# Mutating a minibinder against a bacterial DUF4352 domain-containing protein

The target is a bacterial DUF4352 domain-containing protein.

Target sequence: MAADDWEVTVNSVKDGISSVGDEFMGTEAQGQFVVVDLSVKNTASAPDFFWEDNIKLGDESGNTYSADSEAGLYAAEDSILFAEEINPGNTAKGVLVFDVPADVSPDKLTFEGGLFSDPIEISLG

Starting binder sequence: SEELQAEINRLIAEAPERLREAVREIKRDLQEALRETSSEEEQMRHLREGRRRVVEAFEELAETVAWLRSQ

Structure prediction before any mutation:
């Protein structure tokens, strides 16, 4: 899905996850973790930032949820996807983790790619 | 010693919450800075600093946990 100067690809969505990380460097969900593996490509002509707070998880009831930043750190493998500067034509890959009530079904992501652009929605199901 | 082991256990038990608190503070500071900034150049500078602080907090935790586990 592309909007403005970004292309966003959802590689996988896993829900019902109770913990991320390992037994020493990890954390447990209060409800459930929804783990979203995504790729973000900068299609503009200048460097720009992926800022995780620009992405919200939405459910079918219209609720939106912010990423759990510390859970995301534990879920990260080689790089931390928190605030990632991306040069033109490059893609950043990473994982966002959302701690949401156990009965939530992930429905969509909203991604705000710039100050003056409308949010884009990416269907998860 | 018994006192040292108790301190090690306390630090290990507190490490997840310390990271959570540090990240929350860094994110709040970054959100405030971005709201107050009208320049894209300054916004990018704040984002770089916020990322640096988060990476440092996580790396310090990892080093501390590794050291504590080796005791």
């Amino acid at each position: 899905m592309a909007a403005d100067d970004w292309e966003v690809t959802v590689n996988s969505v896993k829900d019902g996850i109770s913990s991320v990380g390992d037994e020493f460097m990890g954390t447990e969900a209060q409800g459930q973790f929804v783990v979203v593996d995504l790729s973000v490509k900068n299609t503009a002509s200048a460097p720009d930032f992926f800022w995780e707070d620009n992405i919200k998880l939405g459910d079918e009831s219209g609720n939106t949820y912010s990423a759990d930043s510390e859970a995301g750190l534990y879920a990260a493998e080689d790089s931390i996807l928190f605030a990632e500067e991306i040069n033109p034509g490059n893609t950043a890959k990473g994982v966002l983790v959302f701690d949401v009530p156990a009965d939530v079904s992930p429905d969509k992501l909203t991604f705000e790619g710039g100050l003056f652009s409308d949010p884009i929605e990416i269907s998860l199901g | 010693s018994e006192e040292l082991q108790a301190e090690i256990n306390r630090l290990i038990a507190e490490a997840p919450e310390r990271l959570r608190e540090a990240v929350r503070e860094i994110k709040r500071d970054l959100q405030e800075a971005l709201r107050e900034t009208s320049s894209e150049e300054e916004q990018m500078r704040h984002l770089r600093e916020g990322r640096r602080r988060v990476v440092e907090a996580f790396e310090e935790l990892a080093e501390t946990v590794a050291w504590l586990r080796s005791q």

Every structure and every effect on binding described here is predicted by computation, not measured.

## p.Ala62Gly

Is predicted binding up, down or flat after p.Ala62Gly in the binder?

Down, so the starting design remains the baseline. Binder Ala62, in the second helix, rests against target Met25. The mutant cannot be placed reliably on the target, but glycine removes the contacting methyl group and may also loosen the helix.

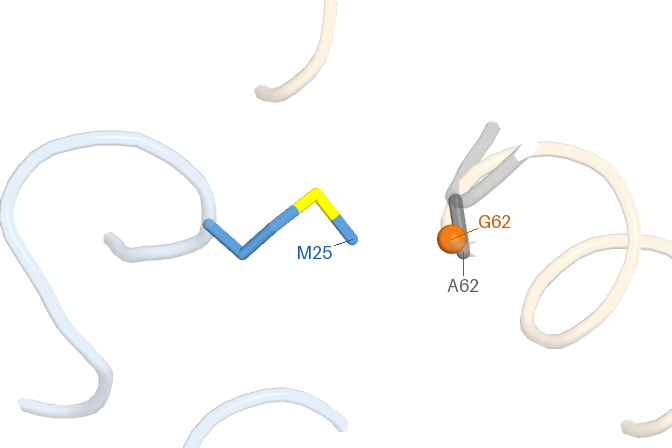
The p.Ala62Gly site beside target Met25, with the old side chain in gray, the new residue in orange and the target in blue. The close-ups each come from a single predicted structure, whose polar contacts are dashed; the text goes by what most predictions agree on, which may be fewer bonds.

## p.Arg20Leu

Can the p.Arg20Leu mutant out-bind the baseline?

No, it is predicted to fall short. Arg20, in the binder's first helix, hydrogen-bonds to target Thr27 and forms a salt bridge with target Glu70. The mutant's binding arrangement is uncertain, but leucine can make neither bond, which probably explains the decline.

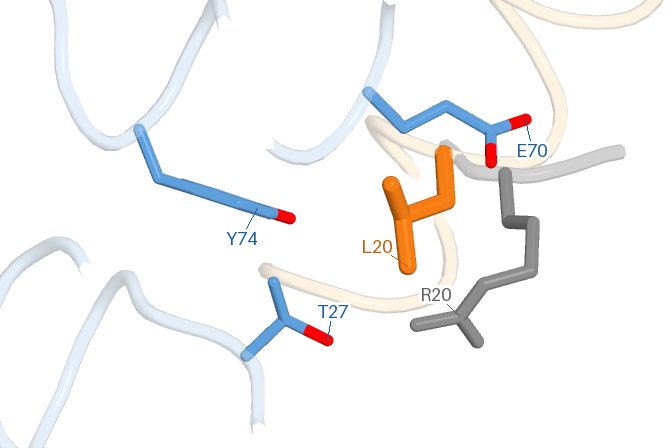
The p.Arg20Leu site with target Thr27, Glu70 and Tyr74.

## p.Arg51Met

Is p.Arg51Met predicted to be an improvement on the baseline?

No, it is a large step backward. From the binder's second helix, Arg51 hydrogen-bonds to the backbone of target Ile80 and Ala83 and pairs with the charge of target Glu84. No dependable structure emerges for the mutant. Methionine is long but has no hydrogen-bond donor in its side chain, suggesting that this spot needs one.

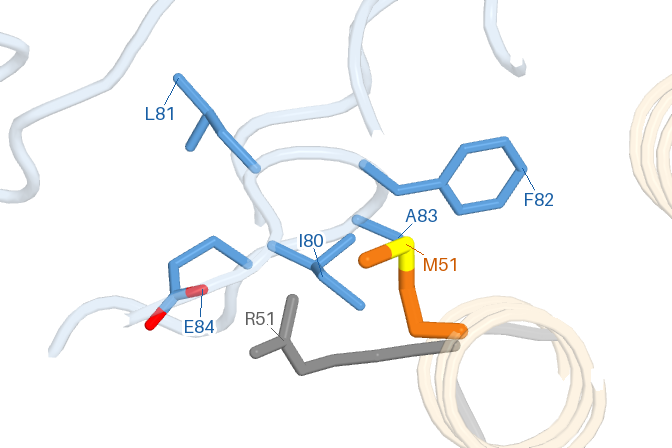
The p.Arg51Met mutant laid onto the earlier design's pose, with target Ile80 through Glu84.

## p.Leu34Asn

What would you expect p.Leu34Asn to do to binding strength, if anything?

It is expected to weaken it greatly. Leu34, late in the binder's first helix, lies against target Trp51. Where the mutant sits is unclear, but polar asparagine is probably a poor cover for that broad ring, and it favors helices less than leucine does.

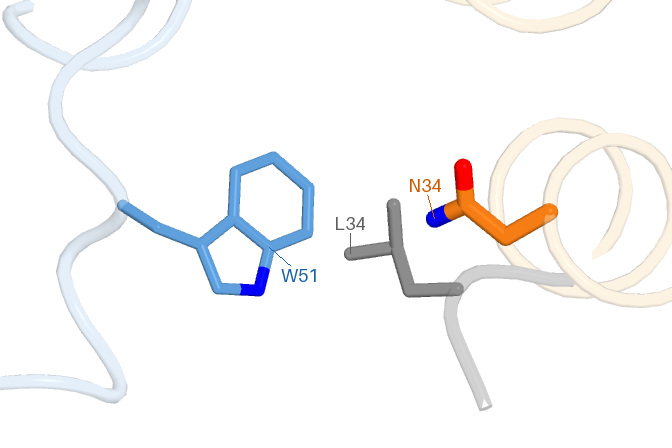
The p.Leu34Asn site beside target Trp51.

## p.Ala62Phe

Does p.Ala62Phe improve the fit with the target?

No, predicted binding worsens. A rigid ring replaces the binder's small methyl group next to target Met25. It may be too bulky there, although the modelled complex is too uncertain to show a clash.

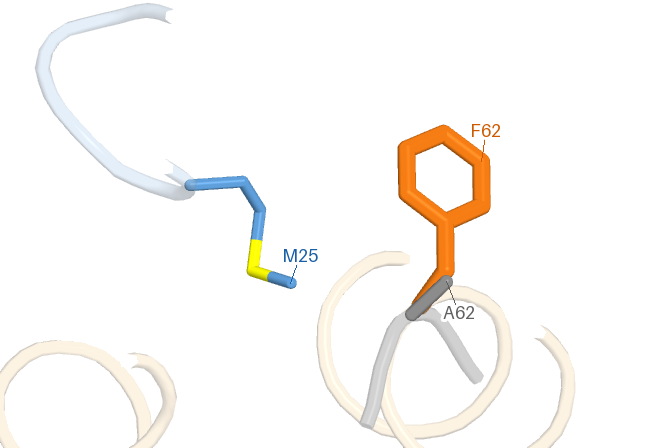
The p.Ala62Phe site beside target Met25.

## p.Val54Phe

What is the likely consequence of p.Val54Phe for target engagement?

Stronger engagement is predicted, and this mutant becomes the baseline. Val54, in the binder's second helix, touches target Leu73 and Phe82. Phenylalanine keeps both and also reaches target Ser69 and Ile80. Filling this largely hydrophobic patch seems to outweigh the contacts lost between binder Lys27, Leu61 and Ala62 and target Asp53, Tyr74 and Met25, respectively.

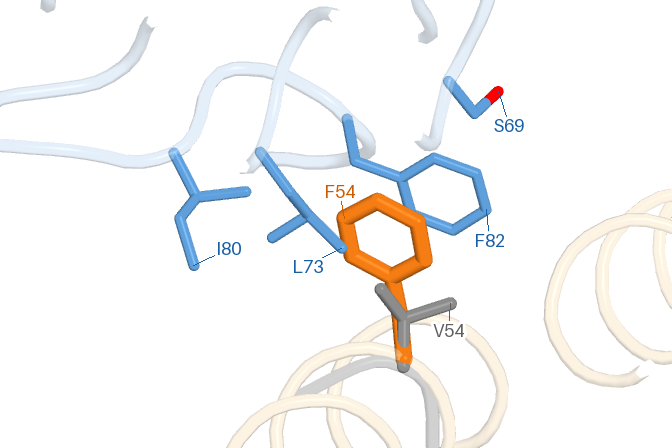
The p.Val54Phe site among target Ser69, Leu73, Ile80 and Phe82.

## p.Met44Lys

Up, down or flat: where does computed binding go after p.Met44Lys?

Down, so methionine stays in the baseline. Early in the binder's second helix, Met44 contacts target Asp48 and Phe49. Lysine still meets Phe49 but trades the Asp48 contact for a hydrogen bond to the backbone of target Pro47, apparently a poor exchange in this setting.

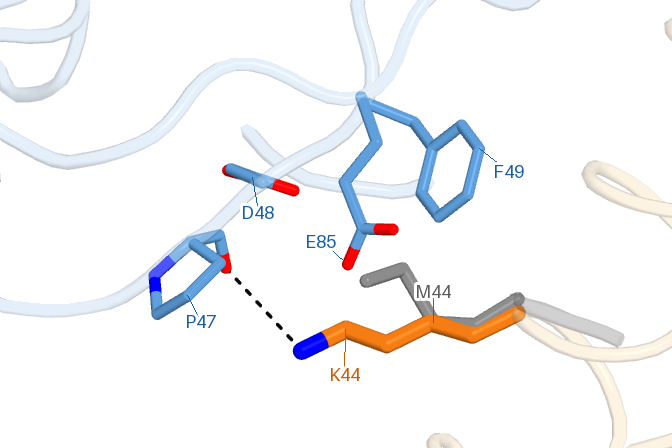
The p.Met44Lys site with target Pro47, Asp48, Phe49 and Glu85.

## p.Pro16Arg/p.Arg51Asn/p.Ala62Lys

Can p.Pro16Arg/p.Arg51Asn/p.Ala62Lys out-bind the baseline?

Yes, it is predicted to, and all three mutations are carried forward. Binder Pro16 only grazes the target, whereas Arg16 lies against target Phe24 and hydrogen-bonds to the backbone of target Glu23 and Phe24. Removing proline may also steady the first helix.

Binder Asn51 gives up the salt bridge to target Glu84 but keeps the backbone hydrogen bond to target Ala83, which methionine could not supply. Binder Lys62 settles against target Met25, and binder Leu61 regains target Tyr74. No single mutation can be given the credit.

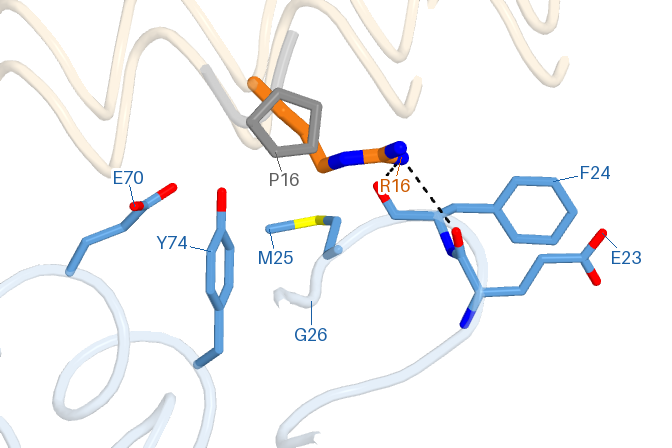
The p.Pro16Arg site with target Glu23 through Gly26, Glu70 and Tyr74.

## p.Ile12Tyr

Would p.Ile12Tyr be an improvement on the baseline?

No, it is predicted to be a major step backward. Both side chains reach target Phe24 from the binder's first helix. Farther along, binder Val23 loses target Ser69, and binder Lys27 loses its backbone hydrogen bond to target Ala67 while gaining contact with target Phe82. The larger ring may shift how the helix sits.

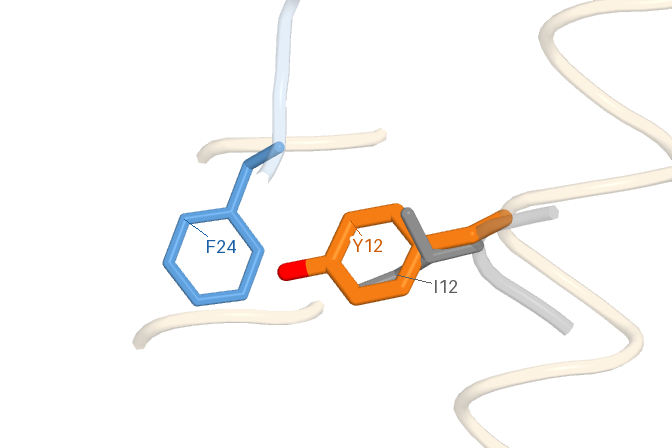
The p.Ile12Tyr site beside target Phe24.

## p.Gly50Met

What, if anything, should p.Gly50Met do to the strength of binding?

It is expected to weaken it sharply. Like glycine, methionine at this position in the binder's second helix hardly reaches target Phe82. Binder Lys27 gains a salt bridge to target Asp53, but binder Val23, Lys27 and Gln31 lose their links to target Ser69, Ala67 and Asp53, respectively. The added bulk may disturb the neighboring helix.

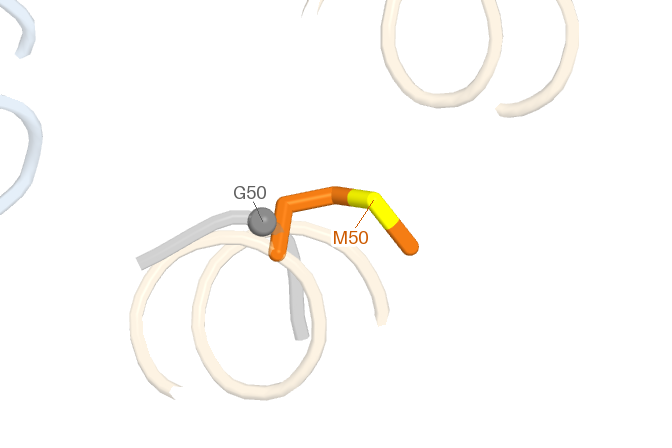
The p.Gly50Met site, with no target residue near enough to be drawn.

## p.Leu47Tyr

Does p.Leu47Tyr improve complementarity at the interface?

No, modelled binding becomes much worse. Leu47, in the binder's second helix, nestles among target Phe49, Trp51 and Ala83. Tyrosine keeps the aromatic partners but loses Ala83, and binder Val23 and Lys27 again let go of target Ser69 and Ala67. Its long, polar-tipped ring probably fits this space poorly.

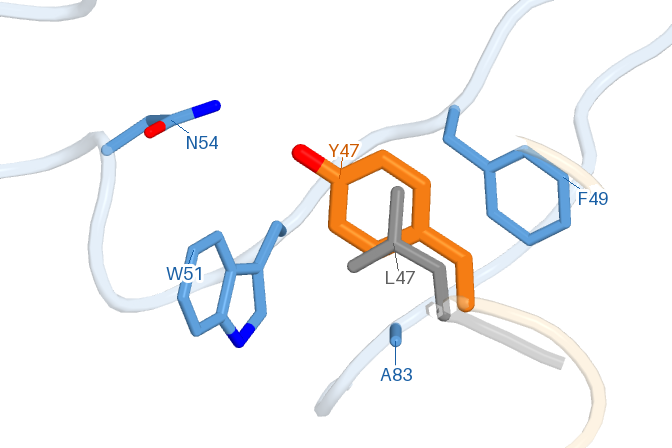
The p.Leu47Tyr site with target Phe49, Trp51, Asn54 and Ala83.

## p.Met44Lys on the current baseline

How would p.Met44Lys affect engagement now that the binder carries Arg16, Asn51 and Lys62?

Engagement is predicted to be stronger, and the mutation joins the baseline. Both methionine and lysine touch only target Phe49 here, so the contacts do not explain the gain. Binder Met44 no longer has a contact with target Asp48 to lose, which might make replacing it less costly. The same mutation can fare differently as the surrounding sequence changes.

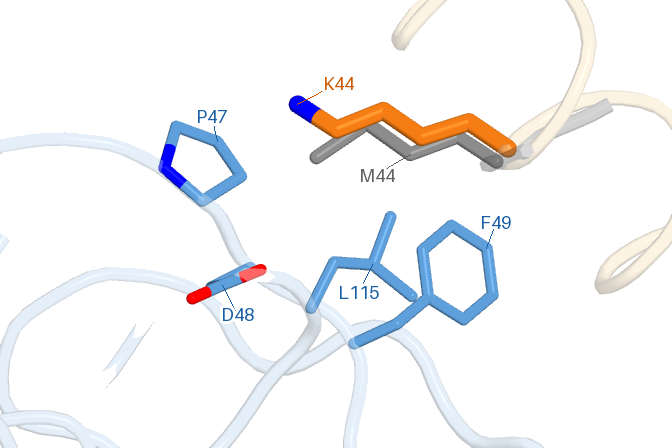
The p.Met44Lys site with target Pro47, Asp48, Phe49 and Leu115.

## p.Glu40Pro/p.Phe54Leu/p.Leu61Ser

Is predicted binding up, down or flat after p.Glu40Pro/p.Phe54Leu/p.Leu61Ser?

Roughly flat, and the baseline stands. Binder position 40 has no lasting contact with the target in either form. Binder Leu54 keeps target Leu73 and Phe82 but misses Ser69 and Ile80, while binder Ser61 loses target Tyr74. Binder Phe58 picks up target Ile80, which may compensate in part, but the effects of the three mutations cannot be separated.

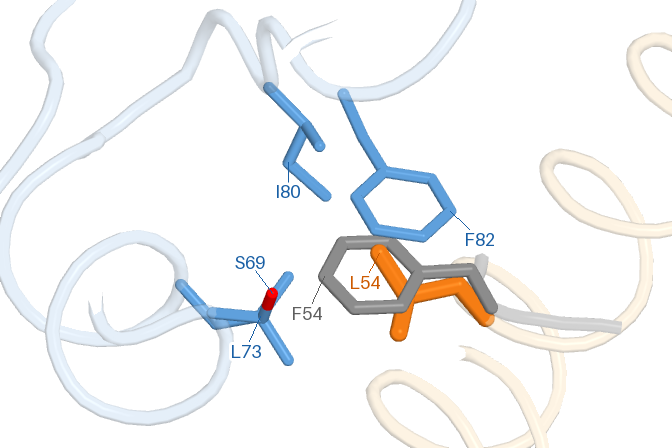
The p.Phe54Leu site among target Ser69, Leu73, Ile80 and Phe82.

## p.Phe58Arg

Can the p.Phe58Arg mutant bind more tightly than the baseline?

No, it is predicted to fall far short. Phe58, in the binder's second helix, covers target Met25, Leu73 and Tyr74. Arginine touches target Leu73 and Ile80 but leaves Met25 and Tyr74. Losing the ring and putting a charge on this hydrophobic surface are both likely to be costly.

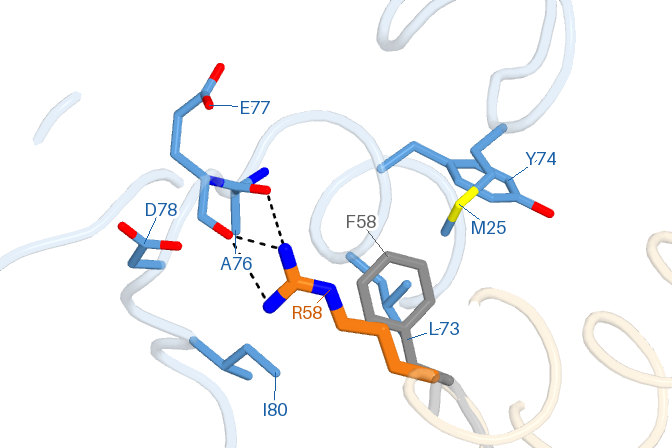
The p.Phe58Arg site with nearby target residues including Met25, Leu73, Tyr74 and Ile80.

## p.Leu30Phe/p.Phe58Val/p.Lys62Arg

Is p.Leu30Phe/p.Phe58Val/p.Lys62Arg predicted to improve on the baseline?

No, it is a long step backward. Binder Phe30 retains target Trp51 and adds target Leu115, and binder Arg62 stays against target Met25. Binder Val58, however, loses target Met25 and Tyr74, while binder Leu19 separates from target Leu73 and Tyr74. The resemblance to p.Phe58Arg makes the missing ring a plausible cause, though the other mutations may contribute.

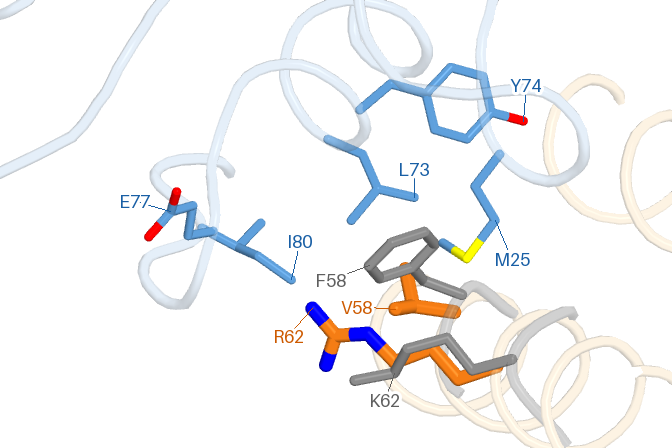
The p.Phe58Val/p.Lys62Arg sites with target Met25, Leu73, Tyr74, Glu77 and Ile80.

## p.Lys27Arg/p.Phe54Trp/p.Val65Ser

What would you expect p.Lys27Arg/p.Phe54Trp/p.Val65Ser to do to binding?

The prediction is much weaker binding. Binder Arg27 adds a salt bridge to target Asp53, but loses the backbone hydrogen bond to target Ala67 and approaches the like charge of target Lys56. Binder Trp54 loses target Ile80, while binder Ser65 still touches target Met25. Repulsion, an oversized ring or a more polar neighbor for Met25 could each play a part.

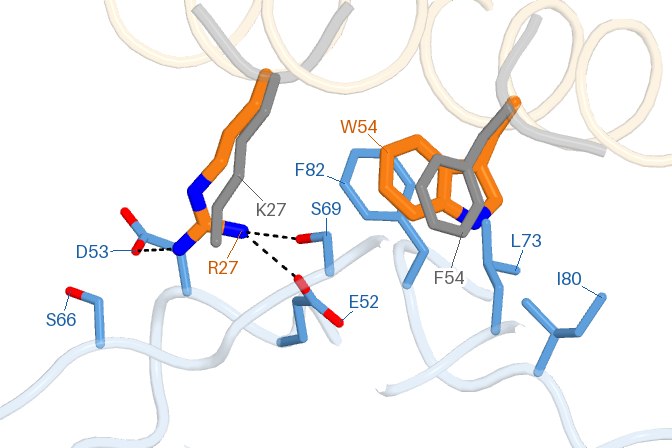
The p.Lys27Arg/p.Phe54Trp sites with target residues including Glu52, Asp53, Ser69, Leu73, Ile80 and Phe82.

## p.Arg20Ile/p.Val23Gln/p.Lys62Phe

Does p.Arg20Ile/p.Val23Gln/p.Lys62Phe make the binder a better match for the target?

No, computed binding worsens greatly. Binder Ile20 touches target Glu70 and Tyr74, but the salt bridge to Glu70 and the hydrogen bond to target Thr27 are gone. Binder Gln23 brings a polar group toward target Leu73 and Phe82, and binder Phe62 finds no stable partner. The result echoes p.Arg20Leu and p.Ala62Phe, without showing which mutation matters most.

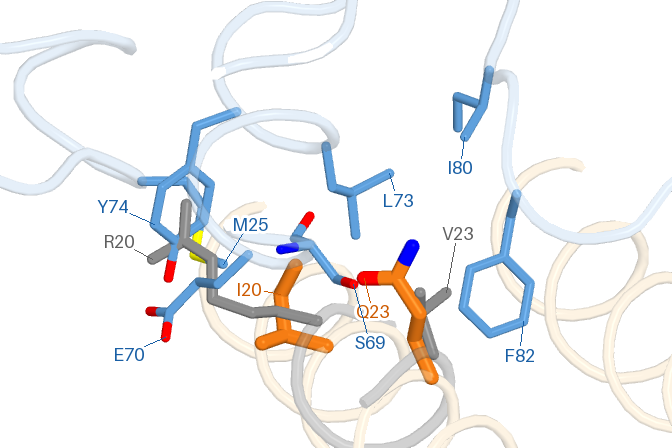
The p.Arg20Ile/p.Val23Gln sites, with the old binder laid onto the new pose, near target Ser69, Glu70, Leu73, Tyr74 and Phe82.

## Which design comes out best?

The best design carries p.Pro16Arg/p.Met44Lys/p.Arg51Asn/p.Val54Phe/p.Ala62Lys. It is predicted to bind far better than the starting design, and its interface is modelled with confidence.

Final binder sequence: SEELQAEINRLIAEARERLREAVREIKRDLQEALRETSSEEEQKRHLREGNRRFVEAFEELKETVAWLRSQ

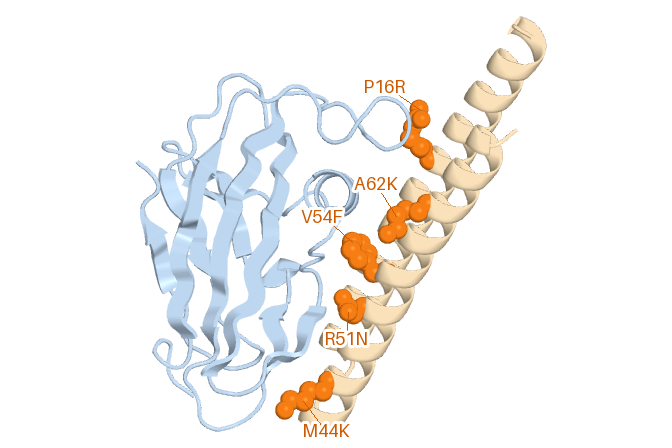
The whole final complex, with the target in pale blue, the binder in pale orange and the side chains that differ from the start as orange spheres.

## What does this target want from a binder?

The predictions favor two helices presenting hydrophobic side chains of well-matched size. Binder Phe54 and Phe58 cover the target surface formed by Met25, Leu73, Tyr74, Ile80 and Phe82. At binder position 54, phenylalanine does better than valine, and leucine is tolerated in one combination. Leucines at binder positions 30, 34 and 47 suit the patch around target Phe49 and Trp51.

Around this core, the predictions favor polar side chains with specific partners: binder Arg20 for target Thr27 and Glu70, and a hydrogen-bond donor at binder position 51 for the backbone of target Ala83. Binder Lys27 links target Glu52, Ala67 and Ser69, and its bond to Ala67 is missing in several much poorer mutants. Binder Arg16 and Lys62 meet target Phe24 and Met25, though their benefit is seen only together with Asn51. Binder Lys44 is favored only once that trio is present.

The predictions argue against removing the binder's side-chain hydrogen bonds at 20 or 51, placing a polar residue at 34 or a charge at 58, adding bulk at 12, 47 or 50, and using glycine or phenylalanine at 62.